Mutations in a minibinder against a Bacillaceae methyltransferase domain-containing protein

The target was a methyltransferase domain-containing protein from Bacillaceae.

Target sequence: MDAVMAINSIEWVEQPLQVLNEFQKVLKPGGKLFLGLLGPTAGPRAHSYQRLYGKEAICNTMMPWEFERLALENGWELMDGMPVYKEEAKKLDTTNLPRFLKQALTFMWVFEFQKK

Starting binder sequence: MIAELENVDAEELREILRSLFKNPGGEPSKFRDSEDGIDLSAIAKILHEVLSELTDEELDRYAYVPMVFRFRMRN

Here is the predicted structure of the unmutated complex.
Amino acid sequence: MDAVMAINSIEWVEQPLQVLNEFQKVLKPGGKLFLGLLGPTAGPRAHSYQRLYGKEAICNTMMPWEFERLALENGWELMDGMPVYKEEAKKLDTTNLPRFLKQALTFMWVFEFQKK
Amino acid sequence: MIAELENVDAEELREILRSLFKNPGGEPSKFRDSEDGIDLSAIAKILHEVLSELTDEELDRYAYVPMVFRFRMRN
């Protein structure tokens, strides 16, 4: 495969690194991974509330900045990143925020990675 | 949902994504076989463009639907 685009996918698994390794296997050398990862304001992230009652939640805890680090440590080069905001965040001036804070406000962060 | 796309151009990808995000659980629109294919560097921008067209309700609806697309260029 020349590229993979994965949306709403890796946040549902217990072992995100295993999924990253599967993407490497299907991609040609220099192949591209485009990944839309749910940010803190996405509806499915609210299921984390159940953990306060000692229950398991189906969405894991991995946030865009954590996934970014995981990928960089495990054979991916970061080529680009873009925010998708819900309407409440669009009312804010996010232009000059550092990347971490831009990611903290997202519904989803869209990554472009290249396989090393 | 897992789909394999061969030589999809940018307008076809926009159409596929718009259809899937507006009608969850539907089949992707059939794409036209294009000689030029897509510039792979444009995929993230197209995804961002289409997602930016959705309302908060639409975004949260599709957030529960895993989607994986595999792209193949013509040899």

All structures and mutational effects described here were predicted by computation, not measured.

1. The mutant containing Leu59Val+Asp60Tyr+Met67Leu was predicted to bind more loosely than its parent, the starting design. In the binder's third helix, Asp60 had formed a salt bridge with target Lys86 and a hydrogen bond to the backbone of target Gly43. Tyr60 gave up both and, like Val59, rested against target Pro44, while Leu67 preserved the backbone pairing with target Ile7. The lost polar bonds were a plausible cause, though not an isolated one.

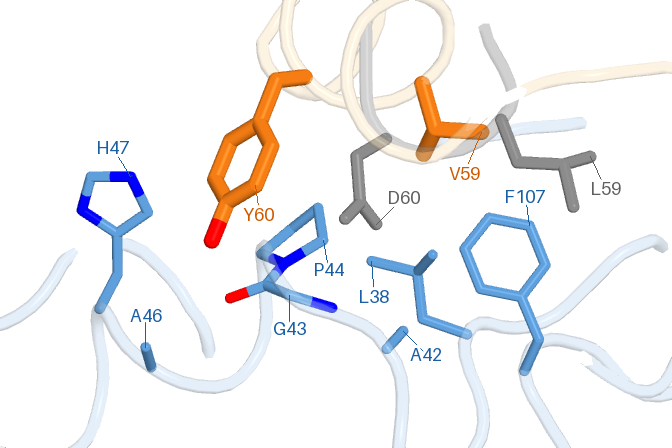
Asp60Tyr and Leu59Val, with old side chains gray, new ones orange, and target residues including Gly43, Pro44 and Phe107 blue. In every panel, a dashed line is a polar contact in that particular model; the discussion ignores those that don't recur across predictions.

2. Leu47Asp had a strongly unfavorable effect on predicted binding. Leu47, in the second helix, had nestled against target Met5, Ile7 and Val110, and the mutant could not be placed reliably on the target. Burying a carboxylate among these nonpolar groups was probably too costly.

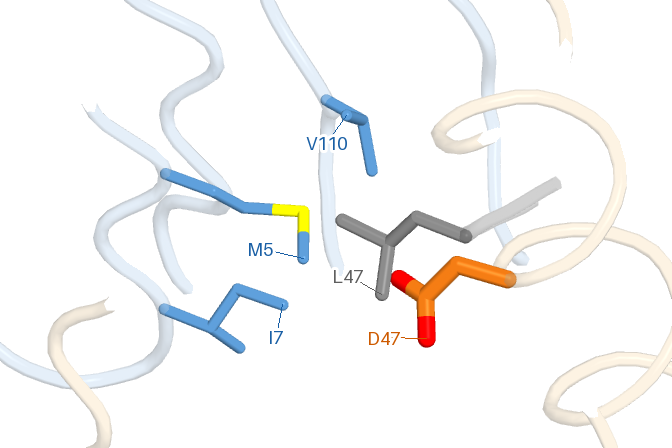
Leu47Asp beside target Met5, Ile7 and Val110.

3. The Leu13Phe mutant looked like neither a better nor a worse binder than the parent in the prediction. The larger side chain reached from the first helix to target Met5, but binder Leu17 and Phe71 stopped packing there, suggesting an even exchange.

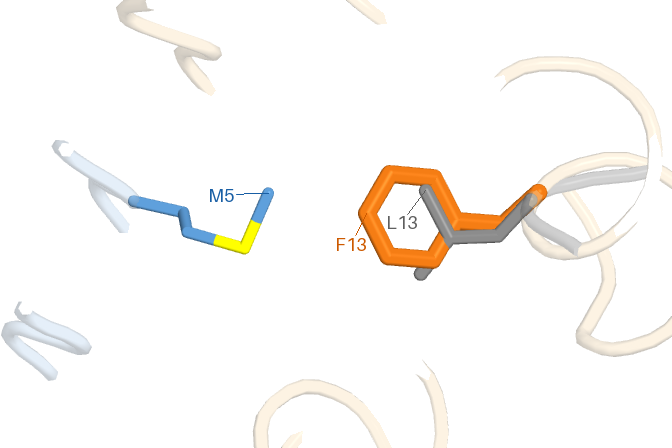
Leu13Phe beside target Met5.

4. The sequence containing Val65Ile bound with essentially unchanged predicted tightness. Both versions of this loop residue hydrogen-bonded to target Asn8 through the backbone, an interaction to which an extra methyl group presumably added little.

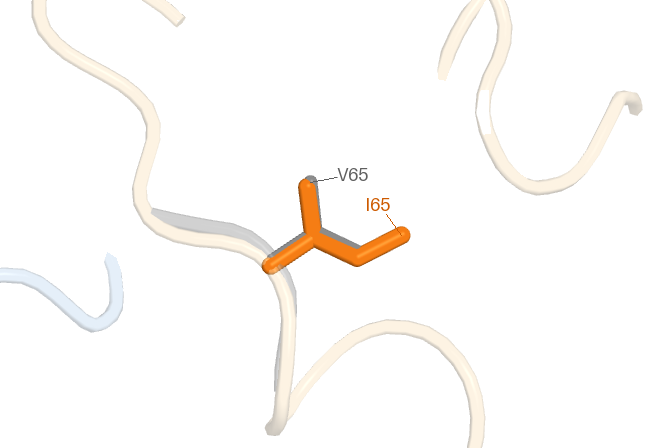
Val65Ile, with no target residue near enough to be drawn.

5. Tyr62Thr was favorable for predicted binding, and this mutant became the parent. The third-helix residue kept its backbone hydrogen bond to target Asn8. Elsewhere, binder Leu51, Leu59 and Pro66 gained contact with target Met108, Val84 and Ser9, respectively, while binder Val65 lost its bond to Asn8. Removing the bulky ring may have let the neighbors settle more closely.

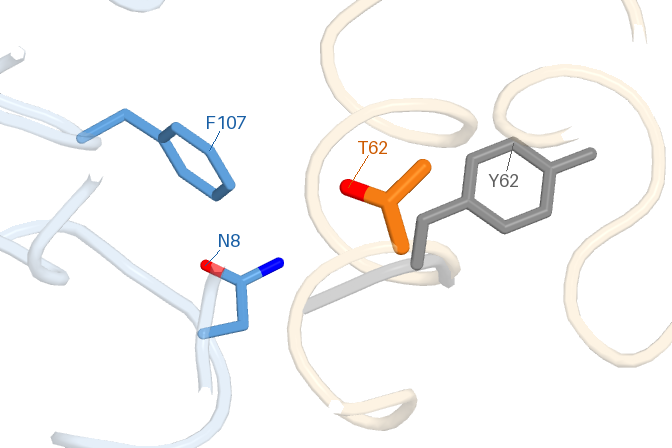
Tyr62Thr near target Asn8 and Phe107.

6. As modelled, Leu59Tyr+Phe71Trp+Met73Ala looked like a worse binder than the parent. Tyr59 added contact with target Lys86, and Trp71, in the second strand, kept the same partners. Ala73 retained a backbone bond to target Asp2 but no longer packed against it, and binder Val68 drew away from target Ala6. Either thinner packing or the larger rings could have been responsible.

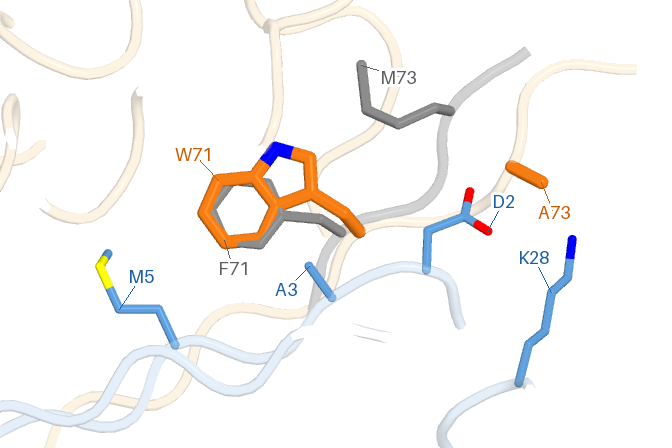
Phe71Trp and Met73Ala with target Asp2, Ala3, Met5 and Lys28.

7. The mutant containing Thr62Met was predicted to bind more tightly and became the new parent. The backbone bond from position 62 to target Asn8 persisted, and that from binder Val65 returned. This may have helped, but the less favorable Tyr62 design also had both bonds, so they did not fully explain the preference for methionine.

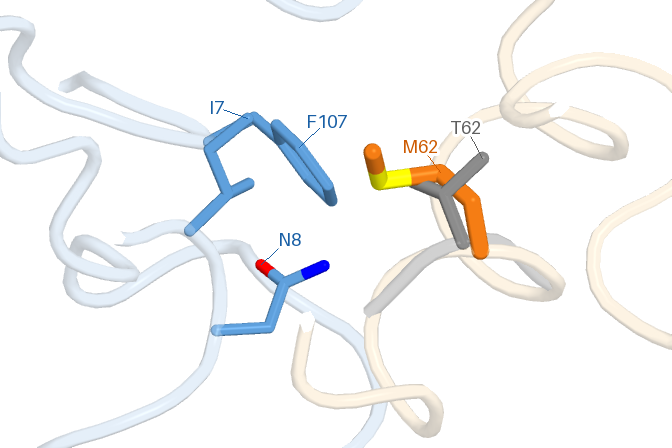
Thr62Met near target Ile7, Asn8 and Phe107.

8. The computed effect of Glu4Gln+Asp56Gln+Phe69Arg on binding was strongly unfavorable. Gln4 still touched target Met1, and Gln56 kept its bond to the backbone of target Glu87 while removing a close pairing of like charges. Arg69, however, put a charge where a second-strand phenyl ring had covered target Met5. This seemed the likeliest liability, although binder Asp60, Ala63 and Tyr64 also lost contacts.

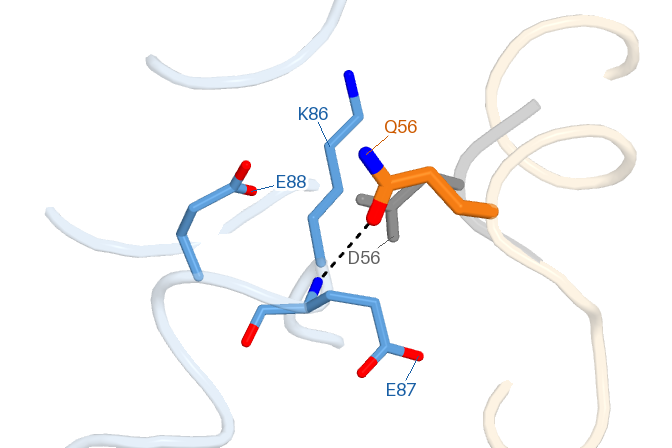
Asp56Gln beside target Lys86, Glu87 and Glu88.

9. The Phe21Met+Tyr64Ile+Phe69Tyr mutant looked like a far worse binder than the parent in the prediction. Met21, in the first helix, only grazed target Ile7, against which Phe21 had packed. Ile64, in the third helix, still met target Pro44 but lost Trp12 and His47, including the hydrogen bond to the latter. Tyr69 kept its contacts while bringing a hydroxyl to a nonpolar site. No single mutation could be assigned the loss.

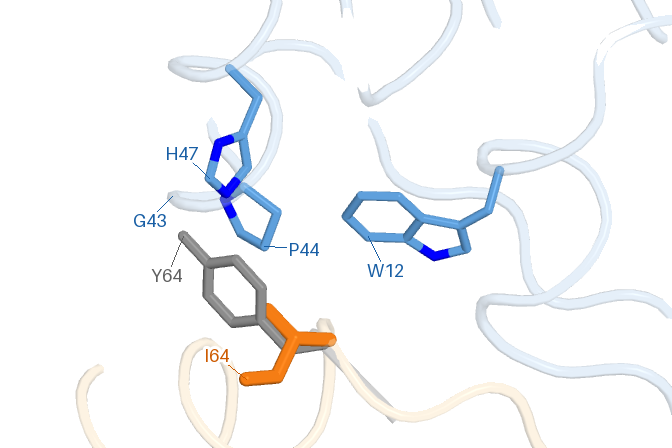
Tyr64Ile with target Trp12, Gly43, Pro44 and His47.

10. The sequence containing Met67Gly was expected to bind more loosely. Backbone pairing with target Ile7 survived, although binder Leu51 lost touch with target Met108. Glycine is flexible and a poor strand former, so it may have destabilized the binder's second strand.

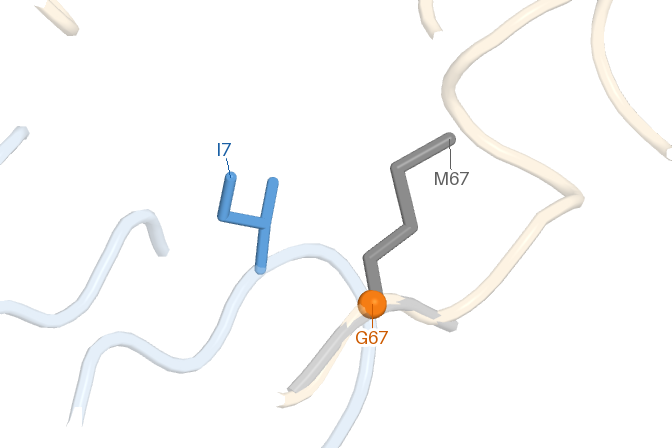
Met67Gly beside target Ile7.

11. Ala63Tyr was unfavorable for modelled binding. The alanine, in the third helix, had fitted against target Leu38, Pro44 and Phe107. Tyrosine kept these partners and added target Gly43, but binder Asp60 lost its bond to that glycine, and binder Tyr64 its packing against target Trp12 and Pro44. The ring apparently crowded its neighbors.

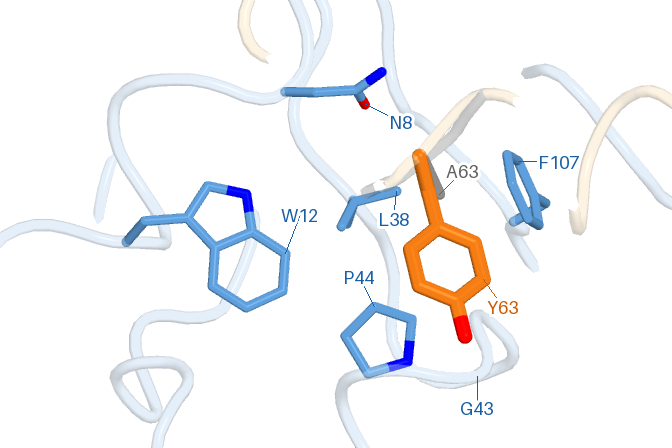
Ala63Tyr among target residues including Leu38, Gly43, Pro44 and Phe107.

12. In the prediction, Tyr64Asn looked about as good a binder as the parent, which was retained. Asn64 merely brushed target Trp12 and Pro44 and lost the hydrogen bond to target His47. The tyrosine's contacts therefore seemed dispensable, which weakened them as an explanation for mutant 9.

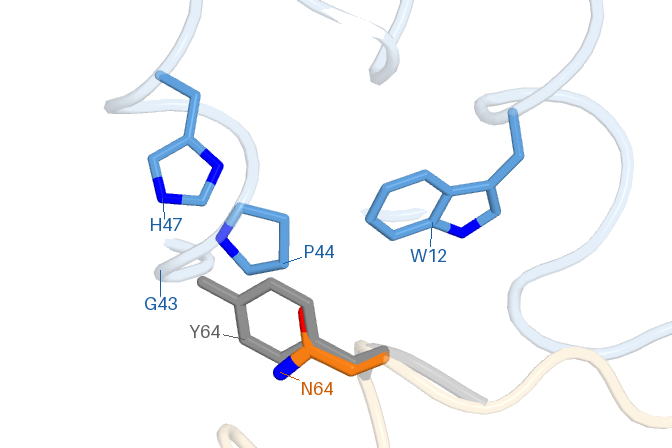
Tyr64Asn with target Trp12, Gly43, Pro44 and His47.

13. The mutant containing Asp56Glu+Phe69His+Arg72Ala was predicted to bind far more loosely. Glu56 stayed against target Lys86 but lost the bond to the backbone of target Glu87, and Ala72 gave up packing on target Met1. His69 maintained strand pairing while presenting a more polar ring to target Met5. Any of these changes could have contributed.

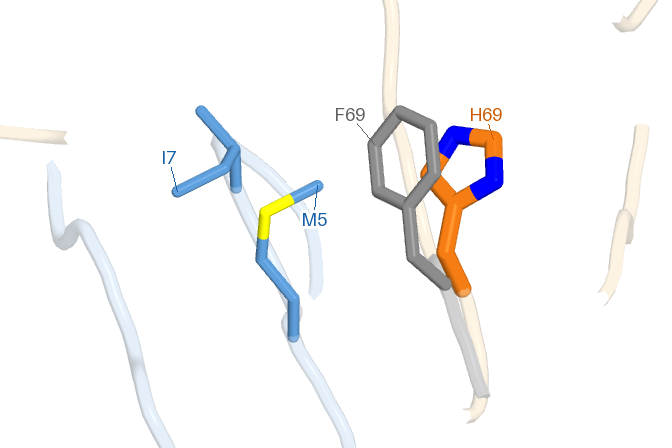
Phe69His beside target Met5 and Ile7.

14. Phe69Met was about neutral for predicted binding and was not carried forward. Methionine preserved both the backbone bond and the packing with target Met5. Position 69 thus appeared not to need an aromatic ring when another sizable nonpolar group took its place.

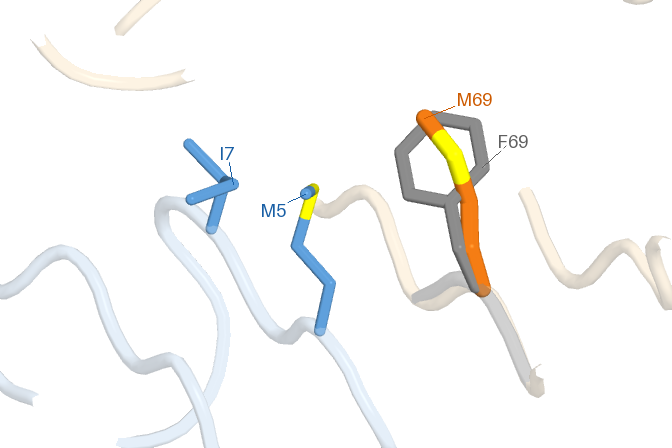
Phe69Met beside target Met5 and Ile7.

15. As modelled, Leu17Phe looked like a worse binder than the parent. This first-helix residue still touched target Met5, and binder Met67 gained packing against target Ile7. However, binder Phe71 lost contact with target Met5, as did binder Leu59 with target Val84, suggesting that the added bulk disturbed an already filled site.

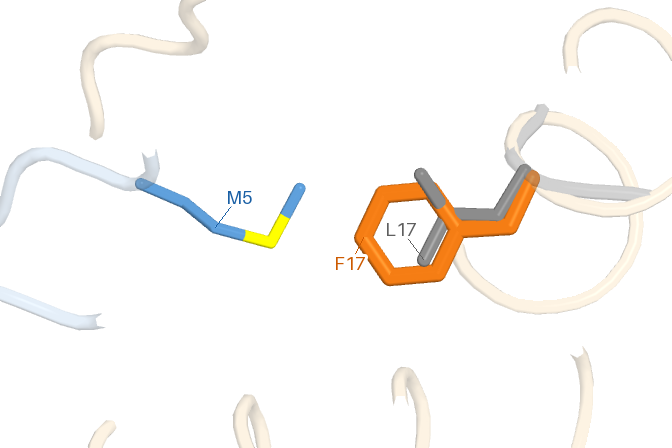
Leu17Phe beside target Met5.

16. The sequence containing Ala44Met+Leu47Ser+Met62Ser was computed to bind far more loosely. Met44, in the second helix, extended beyond target Phe34 to residues including Met82 and Val110, and Ser62 added a hydrogen bond to target Asn8 as binder Val65 lost its own. Ser47 lost target Ile7 and scarcely reached Met5 and Val110. Given mutant 2, removal of Leu47 probably outweighed the new contacts, though it was not tested separately here.

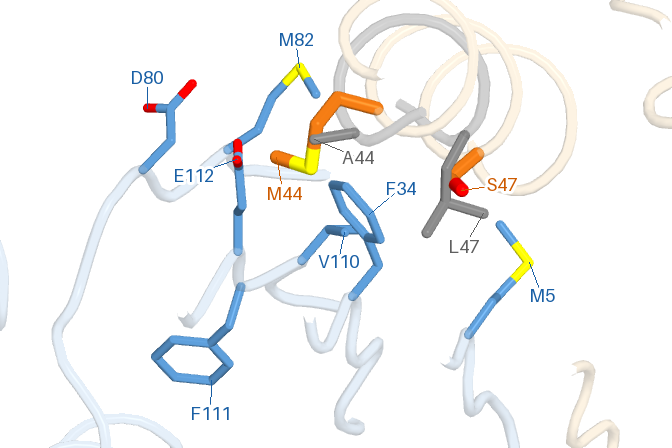
Ala44Met and Leu47Ser with target residues including Met5, Phe34, Met82 and Val110.

17. Asp9Ser+Asp60Glu+Val68Ile was favorable for predicted binding, and all three mutations were kept. The longer Glu60 preserved the salt bridge with target Lys86 and the bond to target Gly43 while also reaching target Phe107. Ile68 packed against target Ala6, which valine had only skimmed. Loop position 9 made no steady contact before or after. The added packing offered a reasonable explanation, but the individual contributions were unresolved.

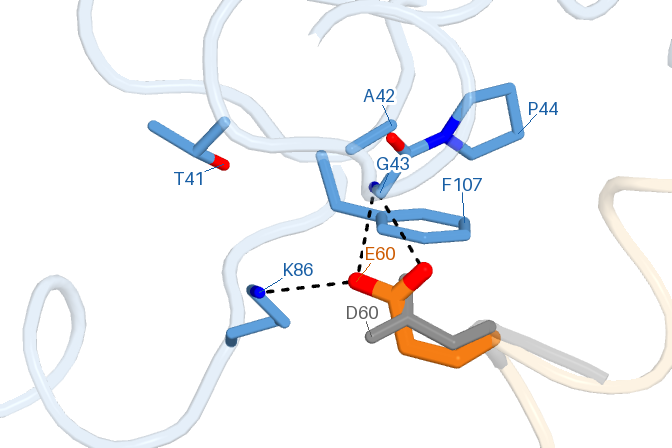
Asp60Glu with target residues including Gly43, Lys86 and Phe107.

The best design was mutant 17, which differed from the start by Asp9Ser+Asp60Glu+Tyr62Met+Val68Ile. It was predicted to bind far better than the starting design, through a confidently modelled interface.

Final binder sequence: MIAELENVSAEELREILRSLFKNPGGEPSKFRDSEDGIDLSAIAKILHEVLSELTDEELERMAYVPMIFRFRMRN

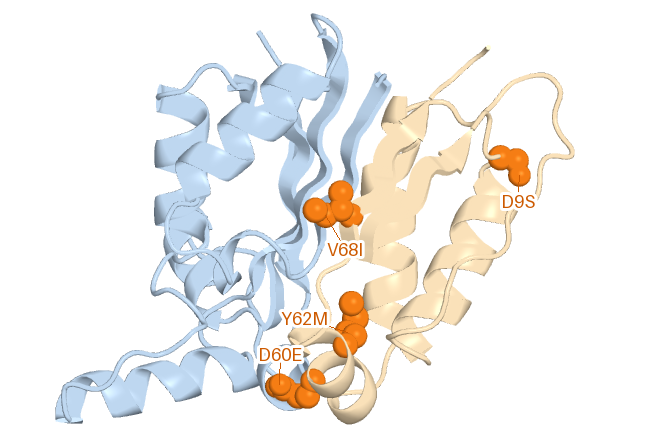
The final complex, with the target pale blue, the binder pale orange, and side chains that differ from the start as orange spheres.

Overall, the predictions favored a binder strand whose backbone at positions 67, 69 and 71 paired with the target between Asp2 and Ile7, supported by nonpolar side chains over target Met5, Ile7 and Val110. Binder Leu47 was the clearest requirement. Position 69 accepted phenylalanine or methionine, and position 17 preferred leucine to phenylalanine. In the binder's third helix, the predictions favored methionine at 62 and a small residue at 63, while 64 tolerated asparagine. Combined mutants also pointed to an acidic residue at 60, facing target Lys86 and Gly43, and to isoleucine at 68. The changes to avoid were a charge at 47, glycine at 67, aromatic bulk at 17 or 63 and, less certainly, other polar residues at 47 and polar or charged ones at 69.